The target is SdpR, a bacterial transcriptional repressor from the Terrabacteria group, and the sequence used here may cover just one domain of it. The site spans neighbouring helices, the loops beside them and a pair of strands, and its surface mixes acidic and basic side chains with exposed hydrophobic ones.

Target sequence: MATLTKDYGKYALLMKALGDETRAKIFDMLSEGEKCACNILEEFNITQPTLSYHMKILCESGLVNSRRDGVWTKYSINKESLDTIKIFFDDINMRFGK

The binder is an antibody Fv of 223 residues, with a heavy chain (HC) and a light chain (LC).

Starting design: VH: QVQLKESGPGLVAPSQSLSITCTVSGFFRRPIEANWVRQPPGKGLEWLGMIGRFDAAYYNSALKSRLSISKDNSKSQVFLKMNSLHTDDTARYYCARKLNSALAYWGQGTTLTVSS VL: DIQMTQSPASLSASVGETVTITCRASGNVLNLVAWYQQKQGKSPQLLVYYASRLADGVPSRFSGSGSGTQYSLKINSLQPEDFGSYYCQHFYNGIYTFGGGTKLEIK

Computed backbone of the complex, before any changes:
């Protein structure tokens, strides 16, 4: 098992990426599996440049993976990055009040 | 296993309002979404509108002045309301759930007859 | 709004034949096209999405193709259960548009 290493810079980057209502909703939507940009655009009634802005932040943080599939980009959750946030909060919660 | 079931009044007079409920099962702890489609007797499919996971709603432009779609996530229900009914609104009304930009799950539909 | 012009409106064919149904979009729909089968008295069923991807459980004799404004559904070696109505559909930023339909009848 890997030892728990605290990287507060990484935690901050991941949390900043989710610190937007639209990006939090997009991330939640991706819990259903890989989604096409077309699916995401439809849910939010936003433009492609606006979506590209949000997805750039999510992808550069490491929370979201992207791949090209013909004319559309598809997005999925990076499980390792999600686990990083979860472990950070779980560790705090375990120590809280002790 | 996603299942959808429409329920509505069956028969309504012209100029009255329609309310149809779509009950969705097979979802758990997720916001629901649905599309509404109708089919007049002997005719093709006509998309009416949708409501998304995060309450974005879209309507057929020809009908939007008469349509309202809402939902209750806690009851897993989506509601279609249509005002100022005409006999031309006689049709089978379906709710459907989207997957991969296609309507993958359909209810059995409920028939509305608009007649005096 | 995008218009979907589906042809033919009706088609007669025999079991074992191969048929093609087409949809022309009034603008580029970026492969966001689905095909549905509807048997008499039943709800529509998804056959194809993203222009060419078969839905789960759909026989391989069905295939979708196309790009831009031109899309097709091909049914190889028709079976008795394939007779019924077929619809293409696209979406555009949350708005779904159906083609007019094609009634496929036994000859």
């Amino acid at each position: 098992m890997a030892t728990l290493t605290k990287d507060y810079g990484k935690y901050a980057l991941l949390m900043k990426a989710l610190g937007d209502e639209t990006r939090a909703k997009i991330f939640d939507m991706l819990s259903e599996g890989e989604k096409c940009a077309c699916n995401i655009l439809e849910e939010f009634n936003i433009t492609q440049p606006t979506l590209s802005y949000h997805m750039k932040i999510l992808c550069e943080s490491g929370l979201v993976n992207s791949r090209r599939d013909g004319v559309w980009t598809k997005y999925s959750i990076n499980k390792e990055s999600l686990d990083t946030i979860k472990i950070f909060f779980d560790d705090i919660n375990m120590r809280f009040g002790k | 296993q996603v299942q959808l079931k429409e329920s509505g009044p069956g028969l309504v007079a012209p100029s009255q309002s329609l309310s149809i409920t779509c009950t969705v099962s097979g979802f758990f702890r997720r916001p629901i979404e649905a599309n509404w489609v109708r089919q007049p007797p002997g005719k093709g499919l006509e998309w009416l509108g949708m409501i998304g996971r995060f309450d974005a709603a879209y309507y057929n432009s020809a009908l939007k002045s008469r349509l309202s779609i809402s939902k209750d996530n806690s009851k897993s229900q989506v509601f279609l309301k249509m005002n100022s009914l005409h006999t031309d609104d006689t049709a089978r009304y379906y709710c459907a759930r989207k997957l991969n930009s296609a309507l993958a799950y359909w209810g059995q539909g409920t028939t509305l007859t608009v007649s005096s | 709004d995008i218009q979907m012009t589906q042809s033919p409106a009706s088609l007669s064919a025999s079991v074992g034949e191969t048929v093609t149904i087409t949809c022309r979009a009034s603008g580029n729909v970026l492969n966001l096209v689905a095909w549905y089968q509807q048997k008499q008295g039943k709800s529509p069923q998804l056959l194809v999405y993203y222009a060419s991807r078969l839905a789960d459980g759909v026989p391989s004799r069905f295939s979708g193709s196309g790009s831009g404004t031109q899309y097709s559904l091909k049914i190889n070696s028709l079976q008795p259960e394939d007779f019924g109505s077929y619809y293409c559909q696209h979406f555009y930023n949350g708005i779904y548009t159906f083609g007019g339909g094609t009634k496929l009848e036994i000859k």

Binder residues carry the prefix HC or LC and are numbered sequentially along each chain, not by an antibody numbering scheme. Residues without a prefix belong to the target. Each variant is built on the template, meaning the best design so far, and is compared with it. All structures and effects below come from computer modelling, and none has been confirmed by experiment.

The first variant is LC L30T, in CDR-L1. The leucine rests against W72, on a target strand, and its backbone hydrogen-bonds to the same residue. The swap is predicted to destabilize the complex strongly. No reliable binding pose emerges, so the threonine's contacts cannot be read. Threonine is shorter and more polar than leucine, and it probably cannot cover the tryptophan ring as well. The template keeps its leucine.

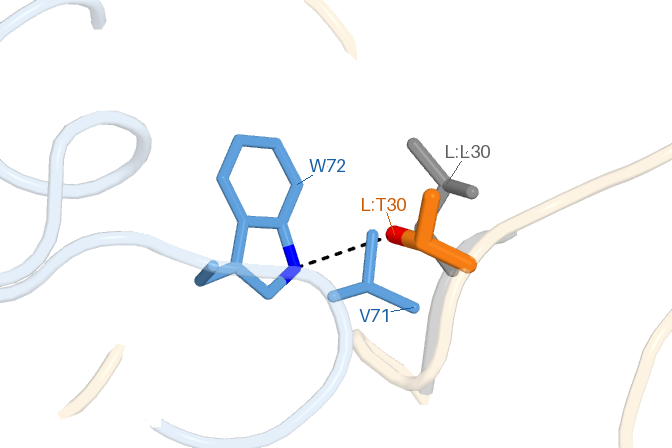
LC L30T beside target V71 and W72, with the old side chain in gray, the new one in orange and target residues in blue, as in all the close-ups. In every panel, a dashed line is a polar contact in that particular model; the text goes by what most predictions agree on, which may be fewer bonds.

Two positions along the same loop, LC L32H replaces a leucine that lies against both C38 and W72. This variant is predicted to destabilize the complex. Its placement on the target is again too uncertain to assign contacts. A flat, polar imidazole is plausibly a poor substitute for an aliphatic group between a cysteine and a tryptophan, and the swap is dropped.

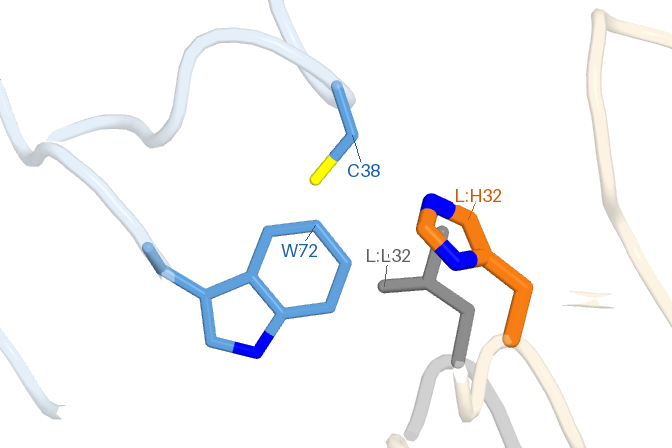
LC L32H with target C38 and W72.

HC N100E puts a negative charge into CDR-H3, where the asparagine only grazes N39. The prediction is that it stabilizes the complex. The glutamate forms a salt bridge with K74, and a backbone hydrogen bond now links this position to N39. There are possible costs, since the new carboxylate sits near E34, and LC R53 ends up near another positive charge, R67. The added reach and the pairing with K74 seem to outweigh both. This variant becomes the template.

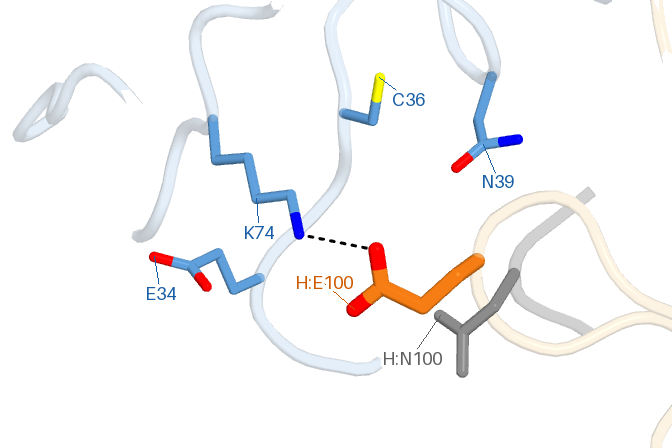
HC N100E among target E34, C36, N39 and K74.

In this template, LC Y50 of CDR-L2 leans on D69 and W72 and hydrogen-bonds to the backbone of D69. Changing it, in LC Y50H, is predicted to destabilize the complex. The histidine loses those interactions and only brushes C38. Contacts also shift farther away, with HC Y58 trading its hydrogen bond to the E42 backbone for one to the F44 backbone, and HC A56 settling against F44. The smaller ring probably cannot span the gap that tyrosine fills, so the tyrosine stays.

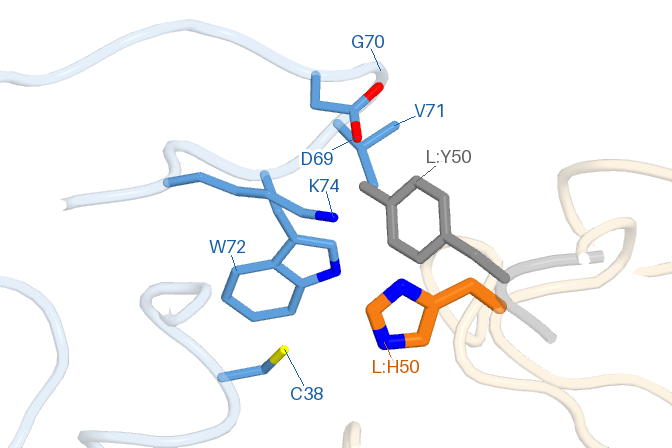
LC Y50H with target C38, the stretch from D69 to W72, and K74.

HC S101T adds a methyl group to a CDR-H3 serine that hydrogen-bonds to N39. The model predicts that this stabilizes the complex by a large margin. The threonine sits against C36, and the hydrogen bond to N39 is no longer seen. Elsewhere, HC Y58 gains contact with N45, while LC Y92 hydrogen-bonds to Q48 and meets W72. A likely reading is that the small branched side chain fits snugly at C36 and helps both chains seat more closely. The swap is carried forward, and the template now contains HC N100E/S101T.

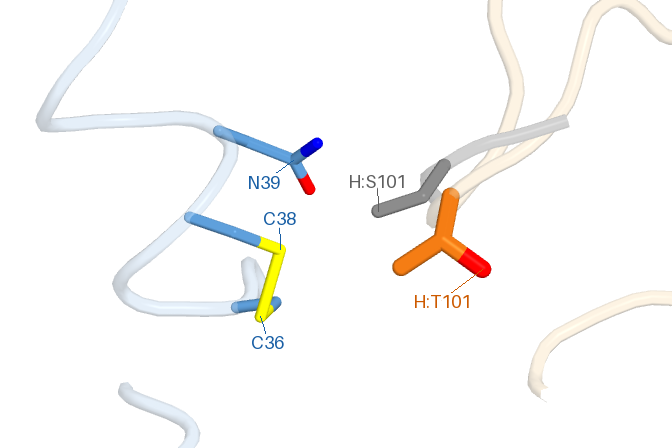
HC S101T next to target C36, C38 and N39.

HC P31Y exchanges a CDR-H1 proline, in only marginal contact with D28, for a large aromatic residue. Predicted stability is essentially unchanged. Despite its size, the tyrosine merely skims D28 and E32, and neighbouring HC R30 loses its contact with E32 and its hydrogen bond to the S31 backbone. The position appears to lie at the rim of the interface, where added bulk finds little to hold. The template retains the proline.

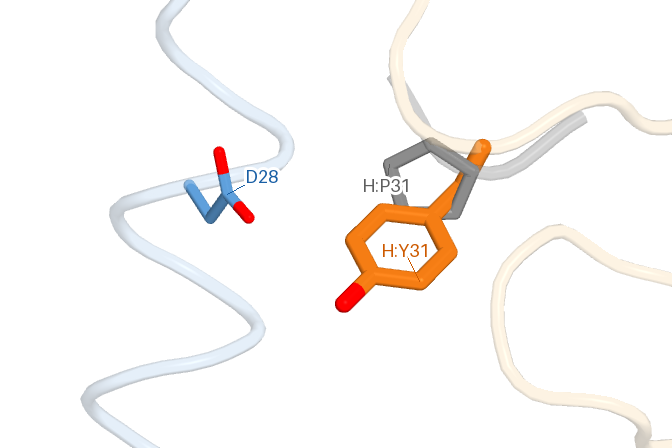
HC P31Y near target D28.

HC E100N restores the original asparagine while keeping HC T101. The glutamate being removed makes the salt bridge to K74 and the backbone hydrogen bond to N39. The reversal is predicted to destabilize the complex. Asparagine makes neither interaction and has only a faint contact with E34. The hydrogen bonds from LC Y92 to Q48 and from LC Y96 to E42 also disappear, as does the contact of HC Y58 with N45. Glutamate is thus favored with either serine or threonine beside it, probably because it can reach and pair with K74, and it remains in the template.

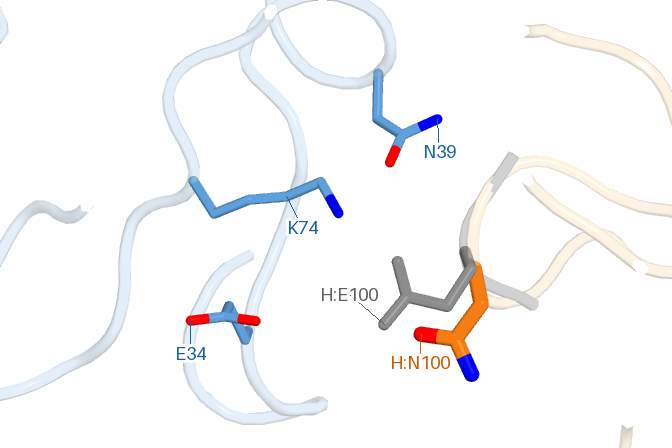
HC E100N with target E34, N39 and K74.

The next swap is HC Y58H, in CDR-H2. The tyrosine hydrogen-bonds to the backbone of E42 and lies across E42 and N45. With histidine, the complex is predicted to be about as stable as before. The new ring keeps the hydrogen bond but gives up the packing, while HC F54 picks up M29 and HC K98 gains a hydrogen bond to N39. An imidazole NH can donate a hydrogen bond much as a phenolic hydroxyl does, which may explain the tolerance. With no clear gain, the template is unchanged.

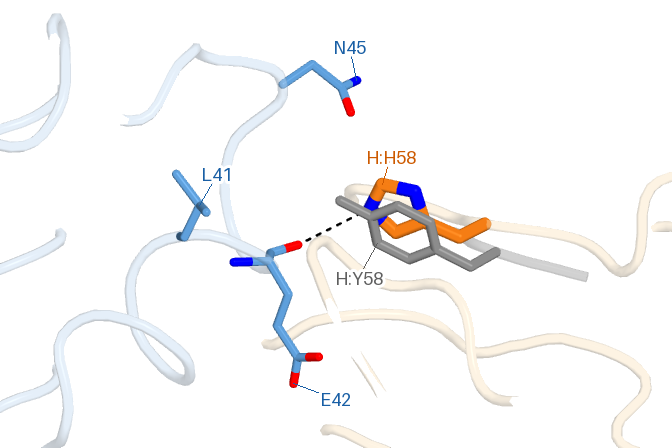
HC Y58H alongside target L41, E42 and N45.

Also in CDR-H2, HC F54M replaces a phenylalanine that presses against K25 and F44. A large destabilization of the complex is predicted, and the model no longer settles on a dependable pose. Methionine is hydrophobic too, but it is flexible and has no flat face. The patch formed by the F44 ring and the aliphatic part of K25 seems to need more than hydrophobicity, perhaps the rigid shape of a ring. The phenylalanine is kept.

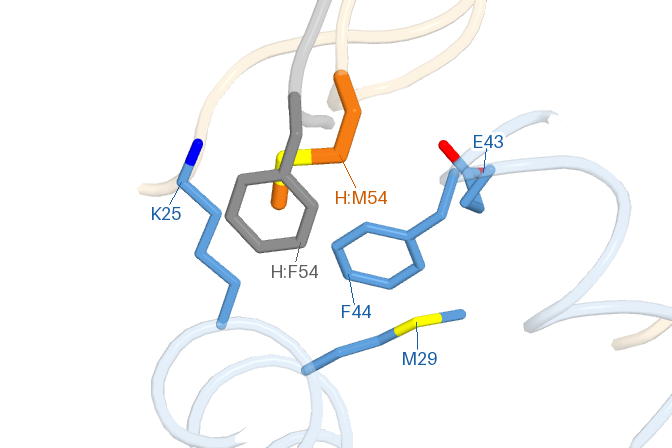
HC F54M with target K25, M29, E43 and F44.

LC R53W removes a CDR-L2 arginine in mixed surroundings, salt-bridged to D69 but also close to the positive charges of R67 and K74. The swap is predicted to destabilize the complex markedly. Tryptophan lies against D69 with no charge to offer it, and LC Y50 stops packing on that aspartate. More distant contacts, HC Y58 with N45 and LC Y92 with Q48, are lost too. The salt bridge is apparently worth more than relief from the nearby like charges, although the bulk of the indole may also contribute. Arginine stays in place.

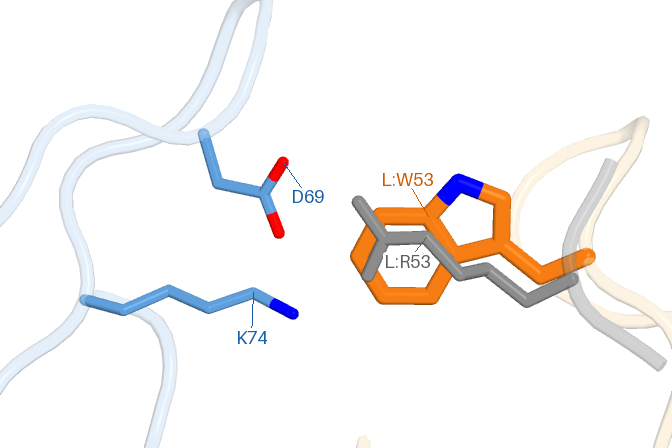
LC R53W beside target D69 and K74.

HC T101I keeps the branching of the threonine that sits against C36, but replaces its hydroxyl with a larger hydrocarbon group. The expected effect is to destabilize the complex. Isoleucine makes only glancing contact with C36, C38 and N39. LC Y50 lets go of D69 and moves against K74, and HC Y58 loses N45. Since threonine outperforms both serine and isoleucine, this spot probably rewards a close fit in size, perhaps with a hydroxyl, more than hydrophobicity as such. The template holds on to threonine.

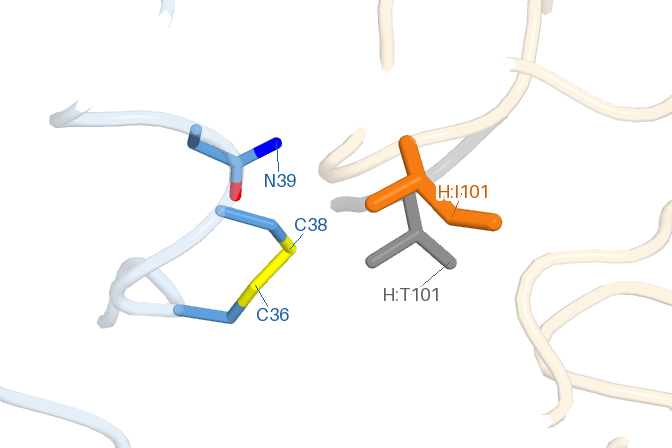
HC T101I among target C36, C38 and N39.

HC Y58F deletes just the hydroxyl from the tyrosine that bonds to the E42 backbone and covers E42 and N45. This is predicted to destabilize the complex severely. The ring still meets E42, but the hydrogen bond and the N45 contact are gone. HC F54 and HC K98 gain contacts with E43, while HC R30 and LC Y92 lose their hydrogen bonds to S31 and Q48. Histidine keeps the backbone bond and is tolerated, so that bond looks like the main contribution of this position. The swap is not adopted.

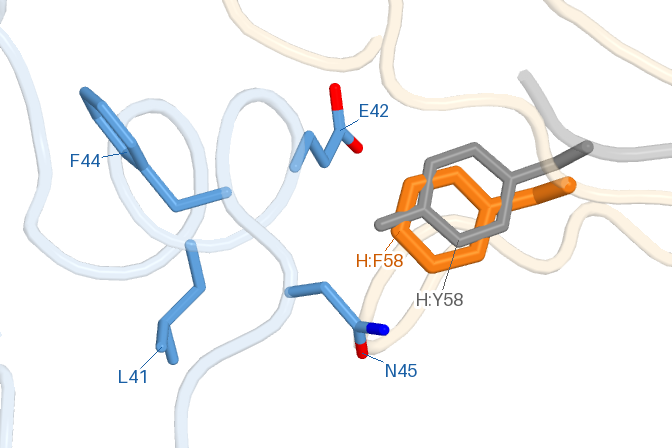
HC Y58F with target L41, E42, F44 and N45.

At the same position, HC Y58S retains a hydroxyl but removes the ring that lies over E42 and N45. Here too the complex is predicted to be strongly destabilized. Serine makes no persistent contact with the target, and across the interface LC Y50 leaves D69 and W72 for C36. Together, the swaps at HC 58 suggest that a hydrogen-bond donor helps only on a side chain long enough to reach the E42 backbone. Tyrosine remains.

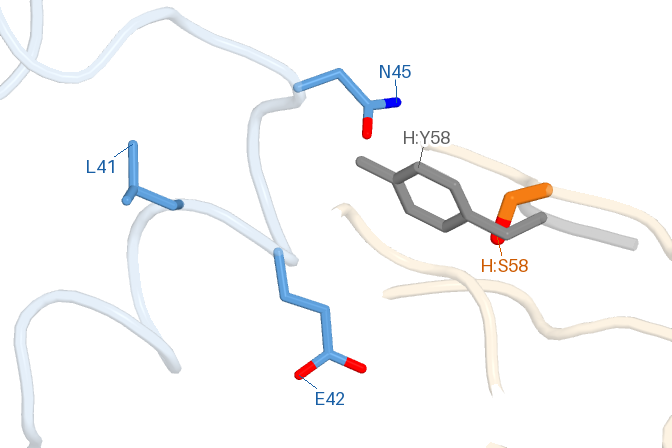
HC Y58S with target L41, E42 and N45.

LC N93Q lengthens a CDR-L3 asparagine that lies just within reach of L41, E42 and N45. The variant is predicted to leave stability about where it was. Glutamine nestles against L41 and hydrogen-bonds to the backbone of I46, and LC Y96 gains packing with E42. These added contacts do not explain the flat outcome. The template keeps its asparagine.

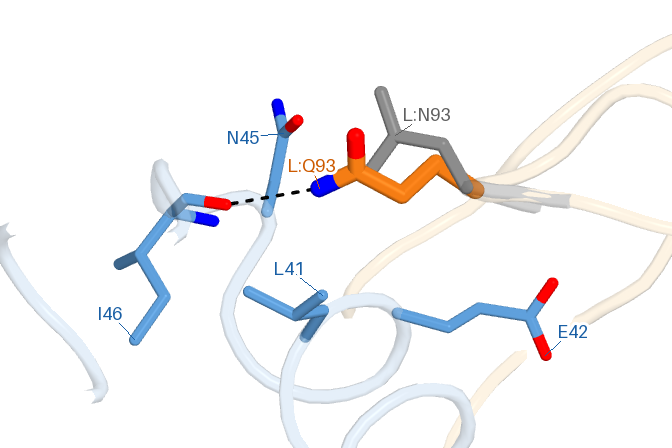
LC N93Q near target L41, E42, N45 and I46.

HC R30K preserves the positive charge of a CDR-H1 arginine that hydrogen-bonds to the S31 backbone and rests on E32. It is predicted to destabilize the complex. Lysine finds no lasting partner, and HC R29 takes over the contact with E32. LC Y50 also loses its packing with D69, and LC Y96 its hydrogen bond to E42. The longer reach and flat guanidinium of arginine may matter more than charge alone. That explanation is tentative, because HC P31Y costs the same arginine its contacts with no clear penalty. The swap is set aside.

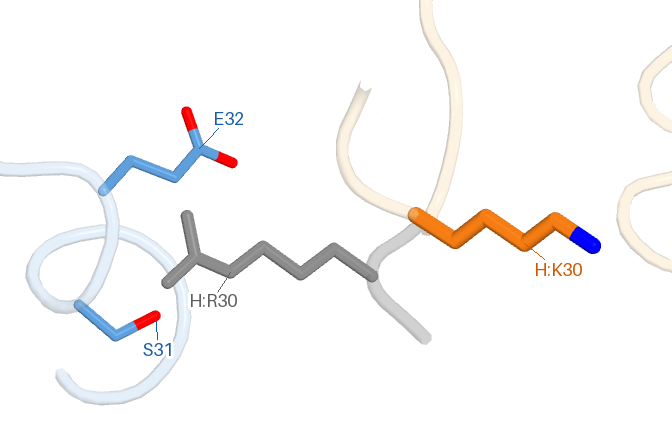
HC R30K beside target S31 and E32.

LC Y50L replaces a tyrosine that, in the current template, packs with D69 and W72 and hydrogen-bonds to the backbones of D69, V71 and W72. The model expects this to destabilize the complex. Leucine has only a slight contact with K74, and LC Y92 loses both Q48 and W72. Neither histidine nor leucine substitutes here, which suggests that the position needs both the long aromatic side chain and the hydroxyl at its tip. The template is unchanged.

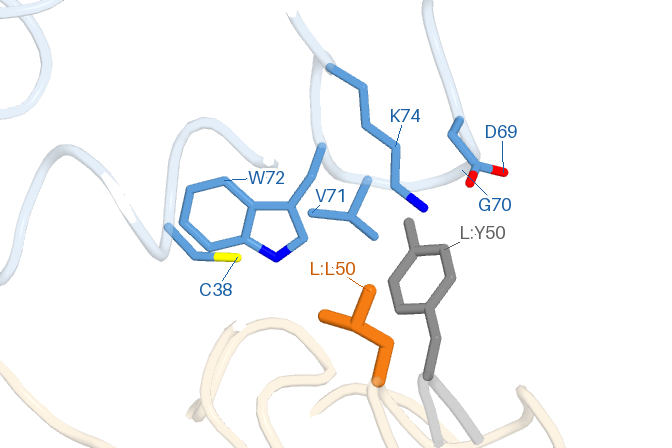
LC Y50L with target C38, the stretch from D69 to W72, and K74.

The best design overall carries HC N100E/S101T, two adjacent swaps in CDR-H3. It is predicted to form a much more stable complex than the starting design, although confidence in its modelled interface is only moderate.

Final design: VH: QVQLKESGPGLVAPSQSLSITCTVSGFFRRPIEANWVRQPPGKGLEWLGMIGRFDAAYYNSALKSRLSISKDNSKSQVFLKMNSLHTDDTARYYCARKLETALAYWGQGTTLTVSS VL: DIQMTQSPASLSASVGETVTITCRASGNVLNLVAWYQQKQGKSPQLLVYYASRLADGVPSRFSGSGSGTQYSLKINSLQPEDFGSYYCQHFYNGIYTFGGGTKLEIK

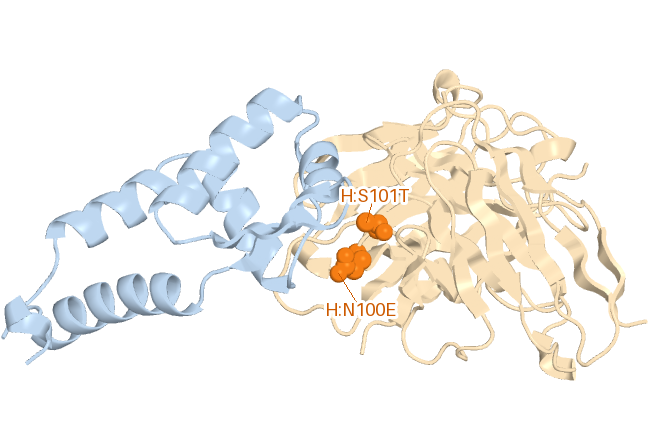
The whole final complex, with the target in pale blue, the binder in pale orange and the side chains that differ from the start shown as orange spheres.

At the centre of this site, the predictions favor a glutamate at HC 100 to pair with K74 and a compact threonine at HC 101 to fit against C36. On the strand side, they favor leucines at LC 30 and LC 32 around W72, a tyrosine at LC 50 to bond with the backbone from D69 to W72, and an arginine at LC 53 facing D69. On the helical side, they favor phenylalanine at HC 54 against K25 and F44, arginine over lysine at HC 30, and a long hydrogen-bond donor at HC 58, tyrosine or histidine, for the E42 backbone. The modelled interface also includes salt bridges from HC R53 to E32 and E43 and from HC K98 to E42, along with contacts from LC F91, LC Y92 and LC Y96, though no swap tests these.

The predictions argue against polar replacements for the leucines at W72, against shortening the tyrosines or removing the donor at HC 58, and against giving up the salt bridges to D69 and K74. Extra bulk is disfavored at HC 101, and the larger side chains tried at HC 31 and LC 93 bring no computed benefit.